The starting design was a 93-residue helical minibinder that laid its first helix across a universal stress protein from Flavobacteriaceae, possibly one domain of the full protein.

Target sequence: MKKICIALDTSPSAEKIATLGYEYAKALKAEVVLVHAVNDAALYAMDYDPIMGYNGFLIQNNIEFVEGLEVEAGKFLEATAKFLGEPDLQTKVLDGEADYEILEFIKEWEADLLVIGTHSHNVLENVLMGNTAVKLVRHSKILLLVVPVKE

Starting binder: GDEEILELLEDIKELFEVMWEVLFNYYEERDEEFDEDEVIAAGGEDLLNALKELSPFLSEEAKELAEEVIEVYEENSKKYLGKFREYDERRKQ

A model of the two together, with the target as the first chain:
Amino acid sequence: MKKICIALDTSPSAEKIATLGYEYAKALKAEVVLVHAVNDAALYAMDYDPIMGYNGFLIQNNIEFVEGLEVEAGKFLEATAKFLGEPDLQTKVLDGEADYEILEFIKEWEADLLVIGTHSHNVLENVLMGNTAVKLVRHSKILLLVVPVKE
Amino acid sequence: GDEEILELLEDIKELFEVMWEVLFNYYEERDEEFDEDEVIAAGGEDLLNALKELSPFLSEEAKELAEEVIEVYEENSKKYLGKFREYDERRKQ
């Protein structure tokens, strides 16, 4: 087991997911990457709040807001790496649908293990692990570890 | 092929060698309350069950390795579930 991807969300449970994932990686002497996906299209749609009513500058503000979210996601991952005591730990912000982008990344990076929280498991279940042991054997060397998180 | 299955089984074996200890140490070091069903799930019960379902379809070599992997899980889960229960009793005073 050589390469472990830890997929985080920005919820309070991220600390537990990152800590357990990193402790597994240390025990396995594996390379680690922390990833977080931000969905530009969903965030762009959410910024059209009819109560705010911002015409004219909404497209410019949405572009700046999306760029700010990717920067903040990067800061979140860097802060998590520092919290783990590994400020140089590899991090990656993914842009798109979490299930699709995480899958594409772990294939390209050739991850052996994907670590996720309970919430992310519900989103990814049908893609990674949801069907059978036969799919594990046929489709991927990638194992899934789900960290139990509350709320 | 068969080589990919054997590599996957070796990876599962390595994971089962460390999962329960890492999980227990996480809860103990933080004095965190646990739910037994949650730690059994996090300890890899779904992966164990998937492995058992796969076993009848494996080659002889892969089946022997799968049996070793299952044994590793059973030894570690028994040991650390005992440690979790002792830990829980201590937390109750």
């Amino acid at each position: 087991m050589k390469k472990i991807c830890i997929a985080l969300d920005t919820s309070p449970s991220a600390e537990k997911i990152a800590t357990l994932g990193y402790e597994y990686a240390k025990a396995l002497k594996a390379e680690v990457v922390l990833v977080h996906a931000v969905n530009d299209a969903a965030l762009y749609a959410m910024d059209y709040d009819p109560i705010m009513g911002y015409n004219g500058f909404l497209i410019q503000n949405n572009i700046e807001f999306v760029e700010g979210l990717e920067v903040e996601a990067g800061k979140f991952l860097e802060a998590t790496a520092k919290f783990l005591g590994e400020p140089d730990l590899q991090t990656k912000v993914l842009d798109g649908e979490a299930d699709y982008e995480i899958l594409e990344f772990i294939k390209e990076w050739e991850a052996d293990l994907l670590v996720i929280g309970t919430h992310s498991h519900n989103v990814l279940e049908n893609v990674l692990m949801g069907n059978t042991a036969v799919k594990l054997v046929r489709h991927s060397k990638i194992l899934l570890l789900v960290v139990p998180v509350k709320e | 092929g068969d080589e990919e299955i054997l590599e996957l089984l070796e990876d599962i074996k390595e994971l089962f060698e460390v999962m329960w200890e890492v999980l227990f140490n996480y809860y103990e070091e933080r004095d965190e309350e646990f739910d037994e069903d949650e730690v059994i799930a996090a300890g890899g019960e779904d992966l164990l069950n998937a492995l058992k379902e796969l076993s009848p379809f494996l080659s002889e070599e892969a089946k022997e390795l799968a049996e070793e992997v299952i044994e590793v899980y059973e030894e570690n889960s028994k040991k650390y579930l005992g440690k979790f229960r002792e830990y829980d009793e201590r937390r109750k005073q």

Along helix 1, binder L8, I12 and L15 rested on the target's strand leucines, with L8 and I12 on L143 and L15 on L113. Binder D11 and E14 hydrogen-bonded to the backbone of target M1. Further along, binder V18, M19, V22, L23 and Y26 covered the target helix from K16 to L28, while binder Y27 and E32 made polar contacts with target K16. From helices 2 and 3, binder A42 reached target P148 and binder L47 reached target L143.

All structures and effects on binding described here were computed, and none was measured. Each step edited the binder's template, meaning the best design up to that point.

Step 1 was R30->L/E38->D, at residues that grazed target T19 and P148, respectively. The variant had lower predicted affinity than the template. L30 made no lasting contact, while D38 settled against target P148. These small changes did not explain the decline, and the starting design was kept.

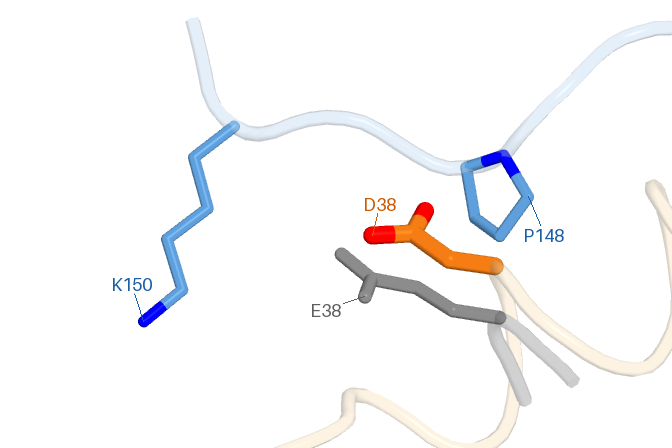
E38->D beside target P148 and K150, with the old side chain in gray, the new one in orange and target residues in blue. Dashes in these pictures mark polar contacts in a single prediction; the discussion ignores those that don't recur across predictions.

Step 2, I40->M/K63->E/Y87->A, changed residues in helices 2 and 4 that had no regular contact with the target. Our calculations indicated that it disfavored complex formation. The replacements stayed off the target too, although the salt bridge to target K16 passed from binder E32 to E38. An effect on the binder's own fold was possible, but the contacts offered no clear cause.

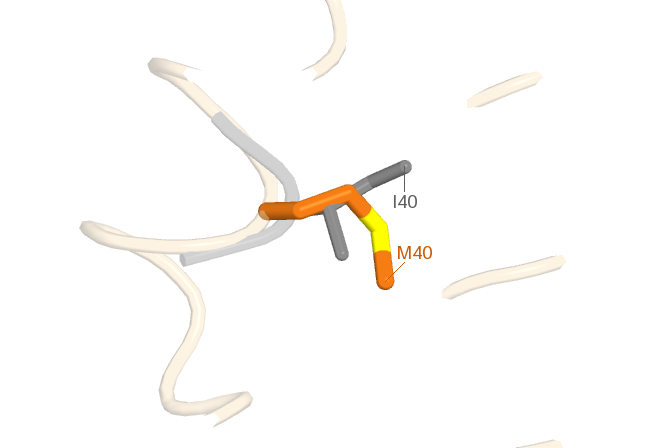
I40->M, with no target residue close enough to be drawn.

Step 3 was I12->M/L47->M/A50->H. I12 in helix 1 and L47 in helix 3 both lay on target L143, and A50 had no stable partner. The model suggested higher affinity than before, and this variant became the template. M12 kept the contact with target L143, M47 spanned target L143 and L145, and binder M19 also reached L145. H50 showed no steady contact at this stage. Flexible methionines may have fitted the hydrophobic strand more fully than the branched residues did, though no edit was tested alone.

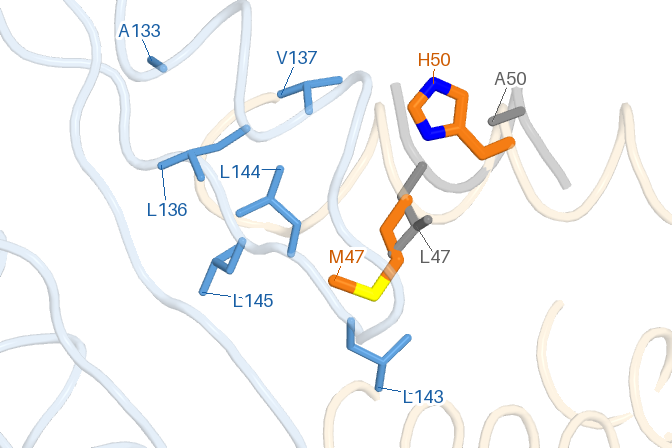
L47->M and A50->H near target A133, L136, V137, L143, L144 and L145.

Step 4 was D11->N/L51->N. D11 touched target M1 and hydrogen-bonded to its backbone while lying near the like charge of target D112; L51 was off the interface. Predicted affinity rose, and both edits were carried forward. N11 preserved the interactions with target M1 without the negative charge, and N51 found no partner. Relief of repulsion was a plausible reason, although binder E7 now sat near target D112 and a contribution from N51 could not be excluded.

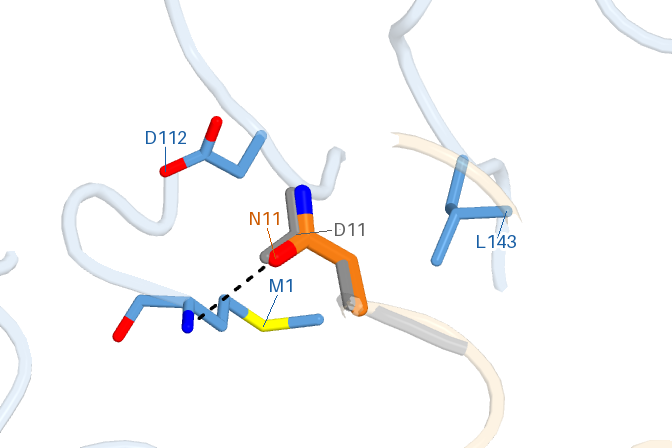
D11->N with target M1, D112 and L143, the old binder overlaid on the new pose.

Step 5, G44->A/E53->F/L54->F, altered a loop glycine that brushed target L145 and two helix 3 residues without target contacts. The calculations strongly disfavored this complex relative to the template. The binder shifted, putting A44 on target L143, while neither phenylalanine engaged. New contacts formed, including a salt bridge from binder E38 to target K150, but binder E32 lost target K16 and binder A41 left target P148. The loop may have needed glycine's flexibility, or the aromatic rings may have disturbed the binder's packing.

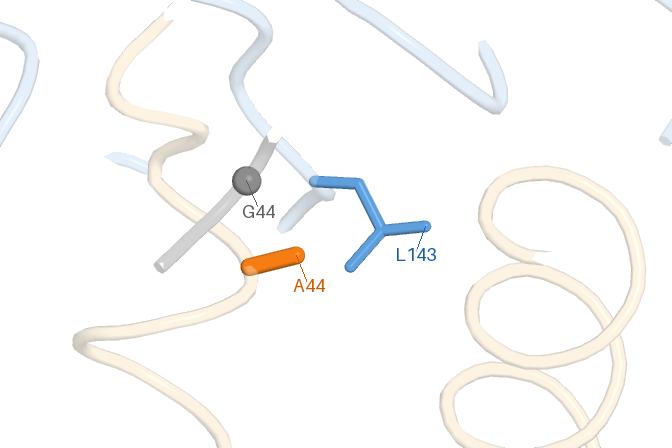
G44->A beside target L143, the old binder overlaid on the new pose.

Step 6 was E32->Q/E53->A. E32, in a loop, formed a salt bridge with target K16, whereas E53 had no partner. The model left affinity about where it was, and the template stayed. Q32 only skimmed target K16, and binder Y27 lost its hydrogen bond to that lysine. The contacts of binder L15 with target M1 and binder A41 with target P148 also lapsed. None of these interactions therefore appeared essential.

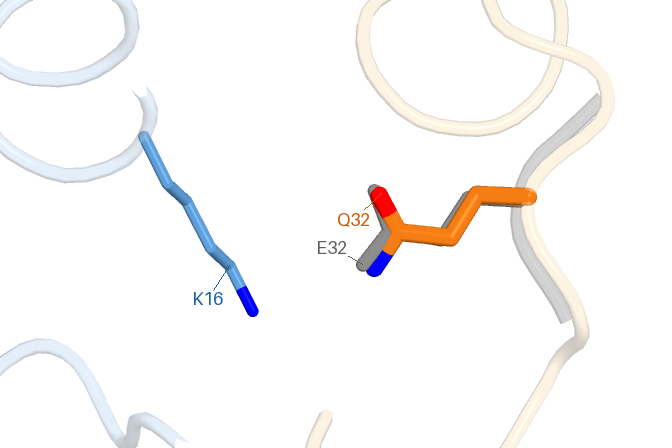
E32->Q beside target K16.

Step 7 was A42->V/D46->E. A42 sat against target P148, and D46 lightly touched target M129. The variant had much lower predicted affinity than the template. In a shifted pose, V42 lay on target L144 and E46 grazed target V137. Binder N11 lost its hydrogen bond to target M1, and binder M19 came off target L145. A branched side chain at position 42 may have been too bulky for the original fit, though E46 could have shared the blame.

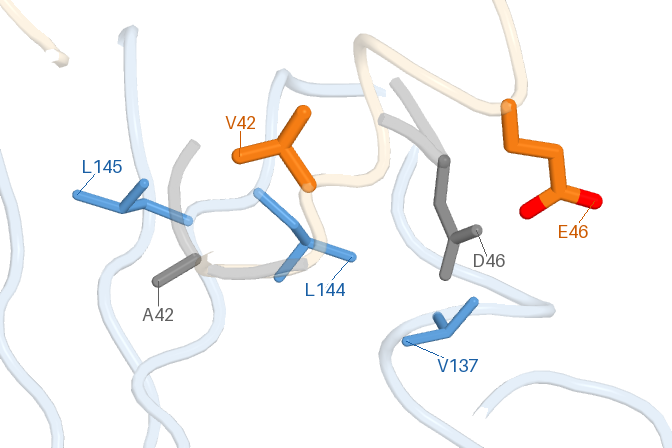
A42->V and D46->E with target V137, L144 and L145, the old binder overlaid on the new pose.

Step 8, M19->F/E32->D, replaced the methionine lying on target Y24 and L145 and shortened the acid paired with target K16. Our calculations indicated less favorable complex formation. F19 kept both neighbors and added a backbone hydrogen bond to target Y24, while D32 lost hold of the target. Since giving up that salt bridge had been tolerated in step 6, suspicion fell on the rigid ring at position 19, but the edits were not separated.

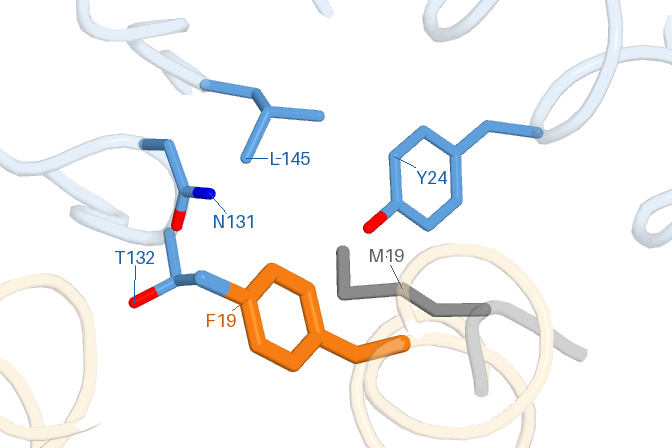
M19->F among target Y24, N131, T132 and L145.

Step 9 was Y26->H/E38->Q/F57->A. Y26 covered target K16, T19 and L20, and E38 by now paired with target K16 and rested on P148. F57 had no target contact. The model suggested lower affinity than before. H26 gained a hydrogen bond to target E23 but left K16, and Q38 only brushed target P148, V149 and K150. Weaker engagement of the lysine may have mattered, as may the removal of a large side chain from helix 3.

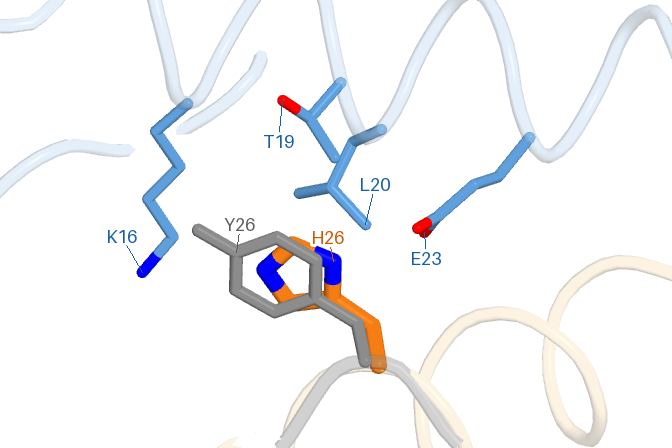
Y26->H with target K16, T19, L20 and E23.

Step 10 was G1->D/Y26->F/E38->L. G1 was free of the target, Y26 lay across target K16, T19 and L20, and E38 engaged target K16 and P148. Predicted affinity fell far below the template's. D1 made no contact, F26 kept the tyrosine's neighbors, and L38 kept target P148 but could not form the salt bridge. As in step 9, losing the charge at position 38 was a candidate cause, though the contacts alone hardly explained so large a drop.

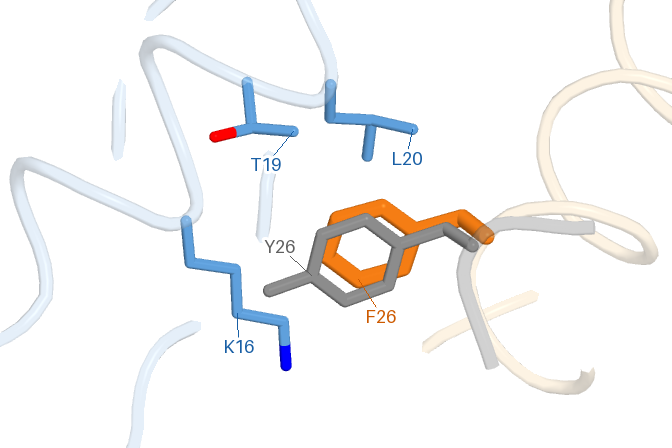
Y26->F with target K16, T19 and L20.

Step 11, A41->M/M47->V, changed the alanine on target P148 and the methionine spanning target L143 and L145. The calculations indicated a far less favorable complex. The pose moved, M41 only grazed target V146, and V47 lost the target altogether. Binder M19 also left target L145. Valine was probably too short to reach the strand, and methionine may have crowded the space that alanine had fitted.

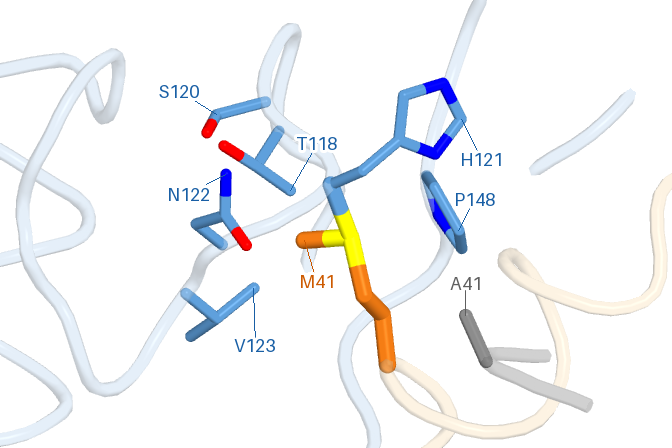
A41->M with target T118, S120, H121, N122, V123 and P148.

Step 12 was N11->R/L54->Y. N11 touched target M1 and hydrogen-bonded to its backbone, while L54 had no partner. The model put affinity lower than before. R11 lay against target M1, D112 and L143, but it lost the hydrogen bond and formed no salt bridge with D112. Y54 stayed off the target. A short polar group able to bond to the backbone seemed more useful here than an opposite charge, with the caveat that Y54 was not tested separately.

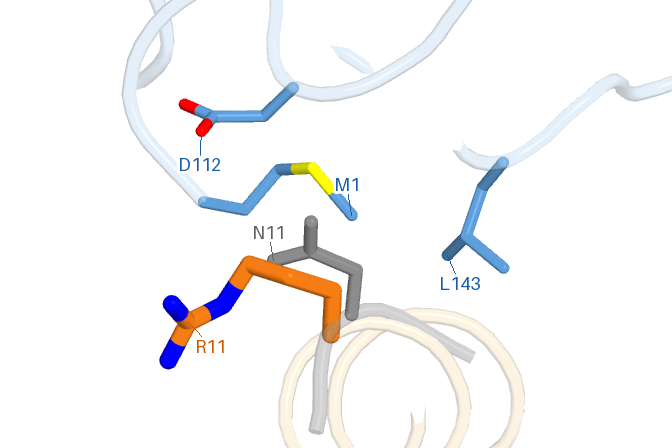
N11->R with target M1, D112 and L143.

Step 13 was L15->K/L54->Q. L15 nestled against target M1 and L113, and L54 was outside the interface. The variant had far lower predicted affinity, and the model could not place it reliably, so no new contacts could be assigned. The likely cost was that of burying a charge among hydrophobic side chains.

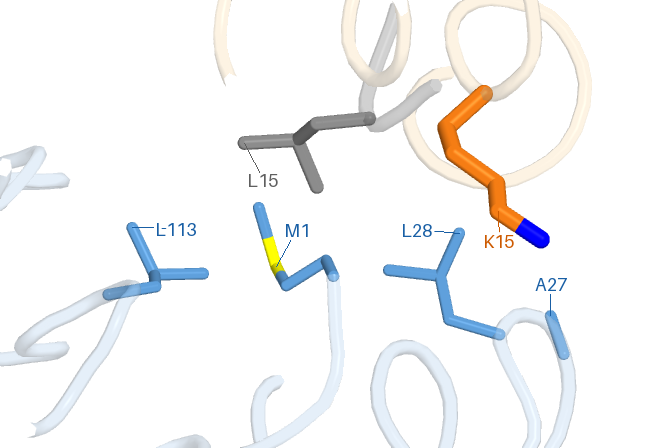
L15->K with target M1, A27, L28 and L113, the variant overlaid on the template's pose.

Step 14, E4->I/M19->P/L23->E, lay entirely in helix 1. E4 skimmed target S140 and K141, M19 lay on target Y24 and L145, and L23 met target L20. Our calculations strongly disfavored complex formation and gave no dependable pose. Proline could have kinked the main binding helix, and glutamate would have put a charge against a target leucine; either might have sufficed.

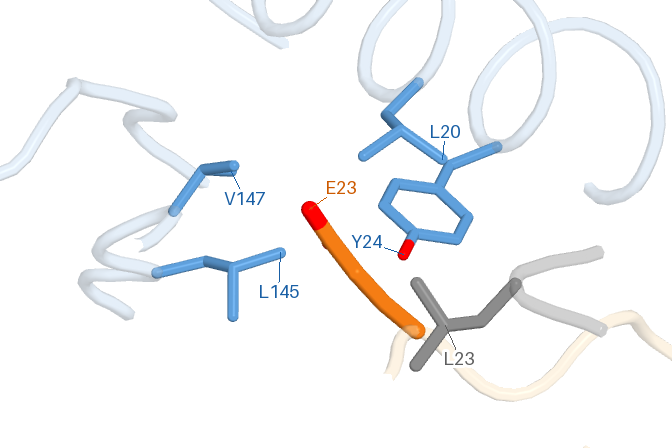
L23->E with target L20, Y24, L145 and V147, the variant overlaid on the template's pose.

Step 15 was E4->Y/N11->W/V22->N. E4 lightly touched target S140 and K141, N11 bonded to the backbone of target M1, and V22 rested on target E23 and Y24. The model suggested much lower affinity, with the binder's placement uncertain. Tryptophan may have been too large to reproduce the asparagine's bond, while N22 would have put a polar group into a nonpolar contact.

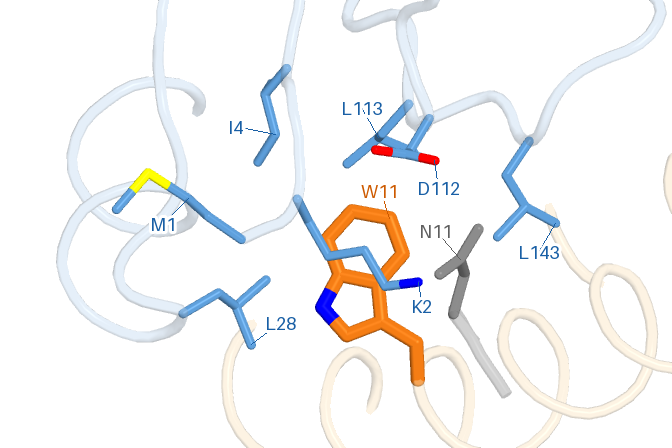
N11->W among target M1, K2, I4, L28, D112, L113 and L143.

Step 16 was L15->E/E32->R/F57->M. L15 contacted target M1 and L113, E32 paired with target K16, and F57 had no partner. Predicted affinity was far below the template's, and no trustworthy pose emerged. Together with step 13, this suggested that position 15 tolerated neither charge, although R32 could also have repelled target K16.

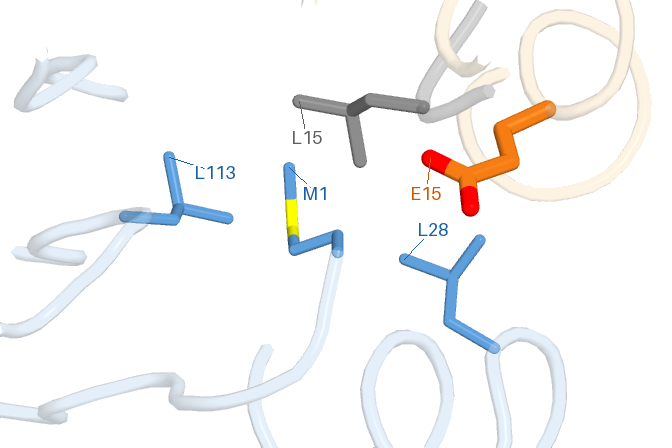
L15->E with target M1, L28 and L113, the variant overlaid on the template's pose.

Step 17, E14->K/L23->K, replaced a hydrogen-bond partner of the target M1 backbone and the leucine on target L20. The calculations indicated that complex formation was much less favorable. K14 only brushed target M1 and L28, K23 only brushed target L20 and Y24, and binder M19 lost target L145. Lysine cannot accept a hydrogen bond as glutamate does, and a charge at position 23 probably suited the hydrophobic surface poorly, as in step 14.

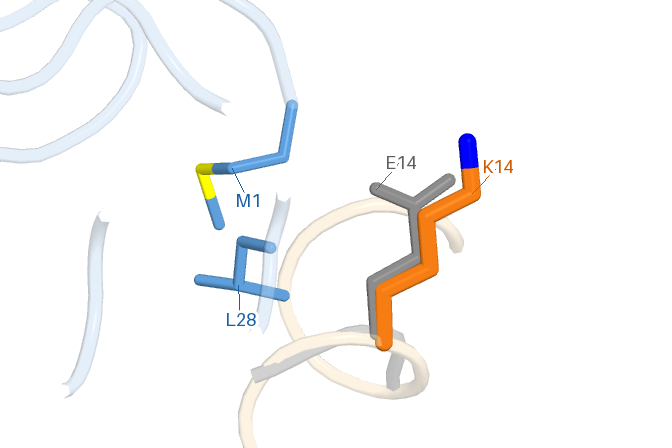
E14->K with target M1 and L28.

Step 18 was I5->V/A41->V. I5 had no regular target contact, and A41 sat on target P148. The model left affinity far lower than before. The binder shifted, with V41 skimming target L143, L144 and L145. Binder I40 and A42 gained backbone hydrogen bonds to target V146 and L144, respectively, but binder N11 lost its bond to target M1 and binder M19 left target L145. As in step 11, enlarging position 41 accompanied a displaced pose, suggesting little room there.

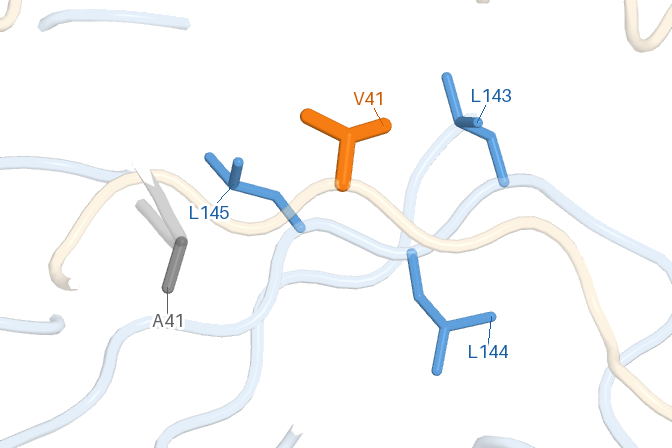
A41->V with target L143, L144 and L145, the old binder overlaid on the new pose.

The best design overall was the template from step 4, carrying D11->N/I12->M/L47->M/A50->H/L51->N. Its predicted binding was far better than that of the starting design, and its interface was modelled with confidence. In this model, binder H50 also rested on target M129.

Final binder: GDEEILELLENMKELFEVMWEVLFNYYEERDEEFDEDEVIAAGGEDMLNHNKELSPFLSEEAKELAEEVIEVYEENSKKYLGKFREYDERRKQ

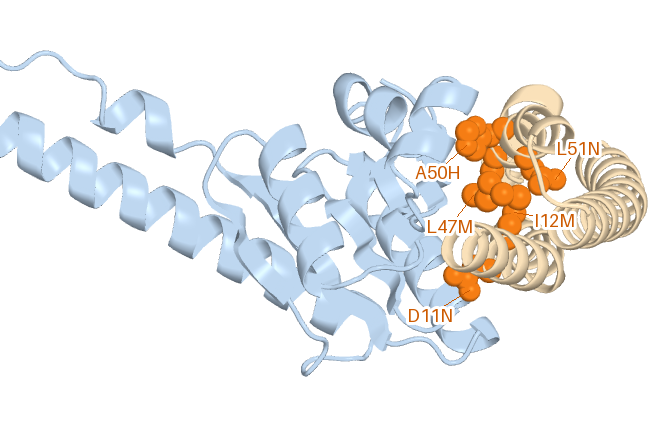
The final complex, with the target in pale blue, the binder in pale orange and side chains that differ from the start as orange spheres.

For this target, the predictions favored an unbroken hydrophobic face on binder helix 1. L15 met target M1 and L113, V18, V22 and L23 covered the target helix around L20 and Y24, and M19 bridged target Y24 and L145. Methionines at binder positions 12 and 47, alongside L8, suited the target strand at L143 and L145. At the edges, they favored a neutral hydrogen-bonding residue at binder position 11 and glutamate at 14 for the target M1 backbone, and tyrosine at 26 and glutamate at 38 near target K16. The salt bridge from binder E32 appeared dispensable. Small residues were preferred at binder positions 41 and 42, by target P148, and at 44 in the following loop.

The predictions argued against charges at binder positions 15 and 23, proline within helix 1, large residues at 11, 41 or 42, and a short side chain at 47. Extra hydrogen bonds did not rescue variants whose pose had shifted. Because every step combined edits, these preferences remained inferences, best supported where several variants agreed.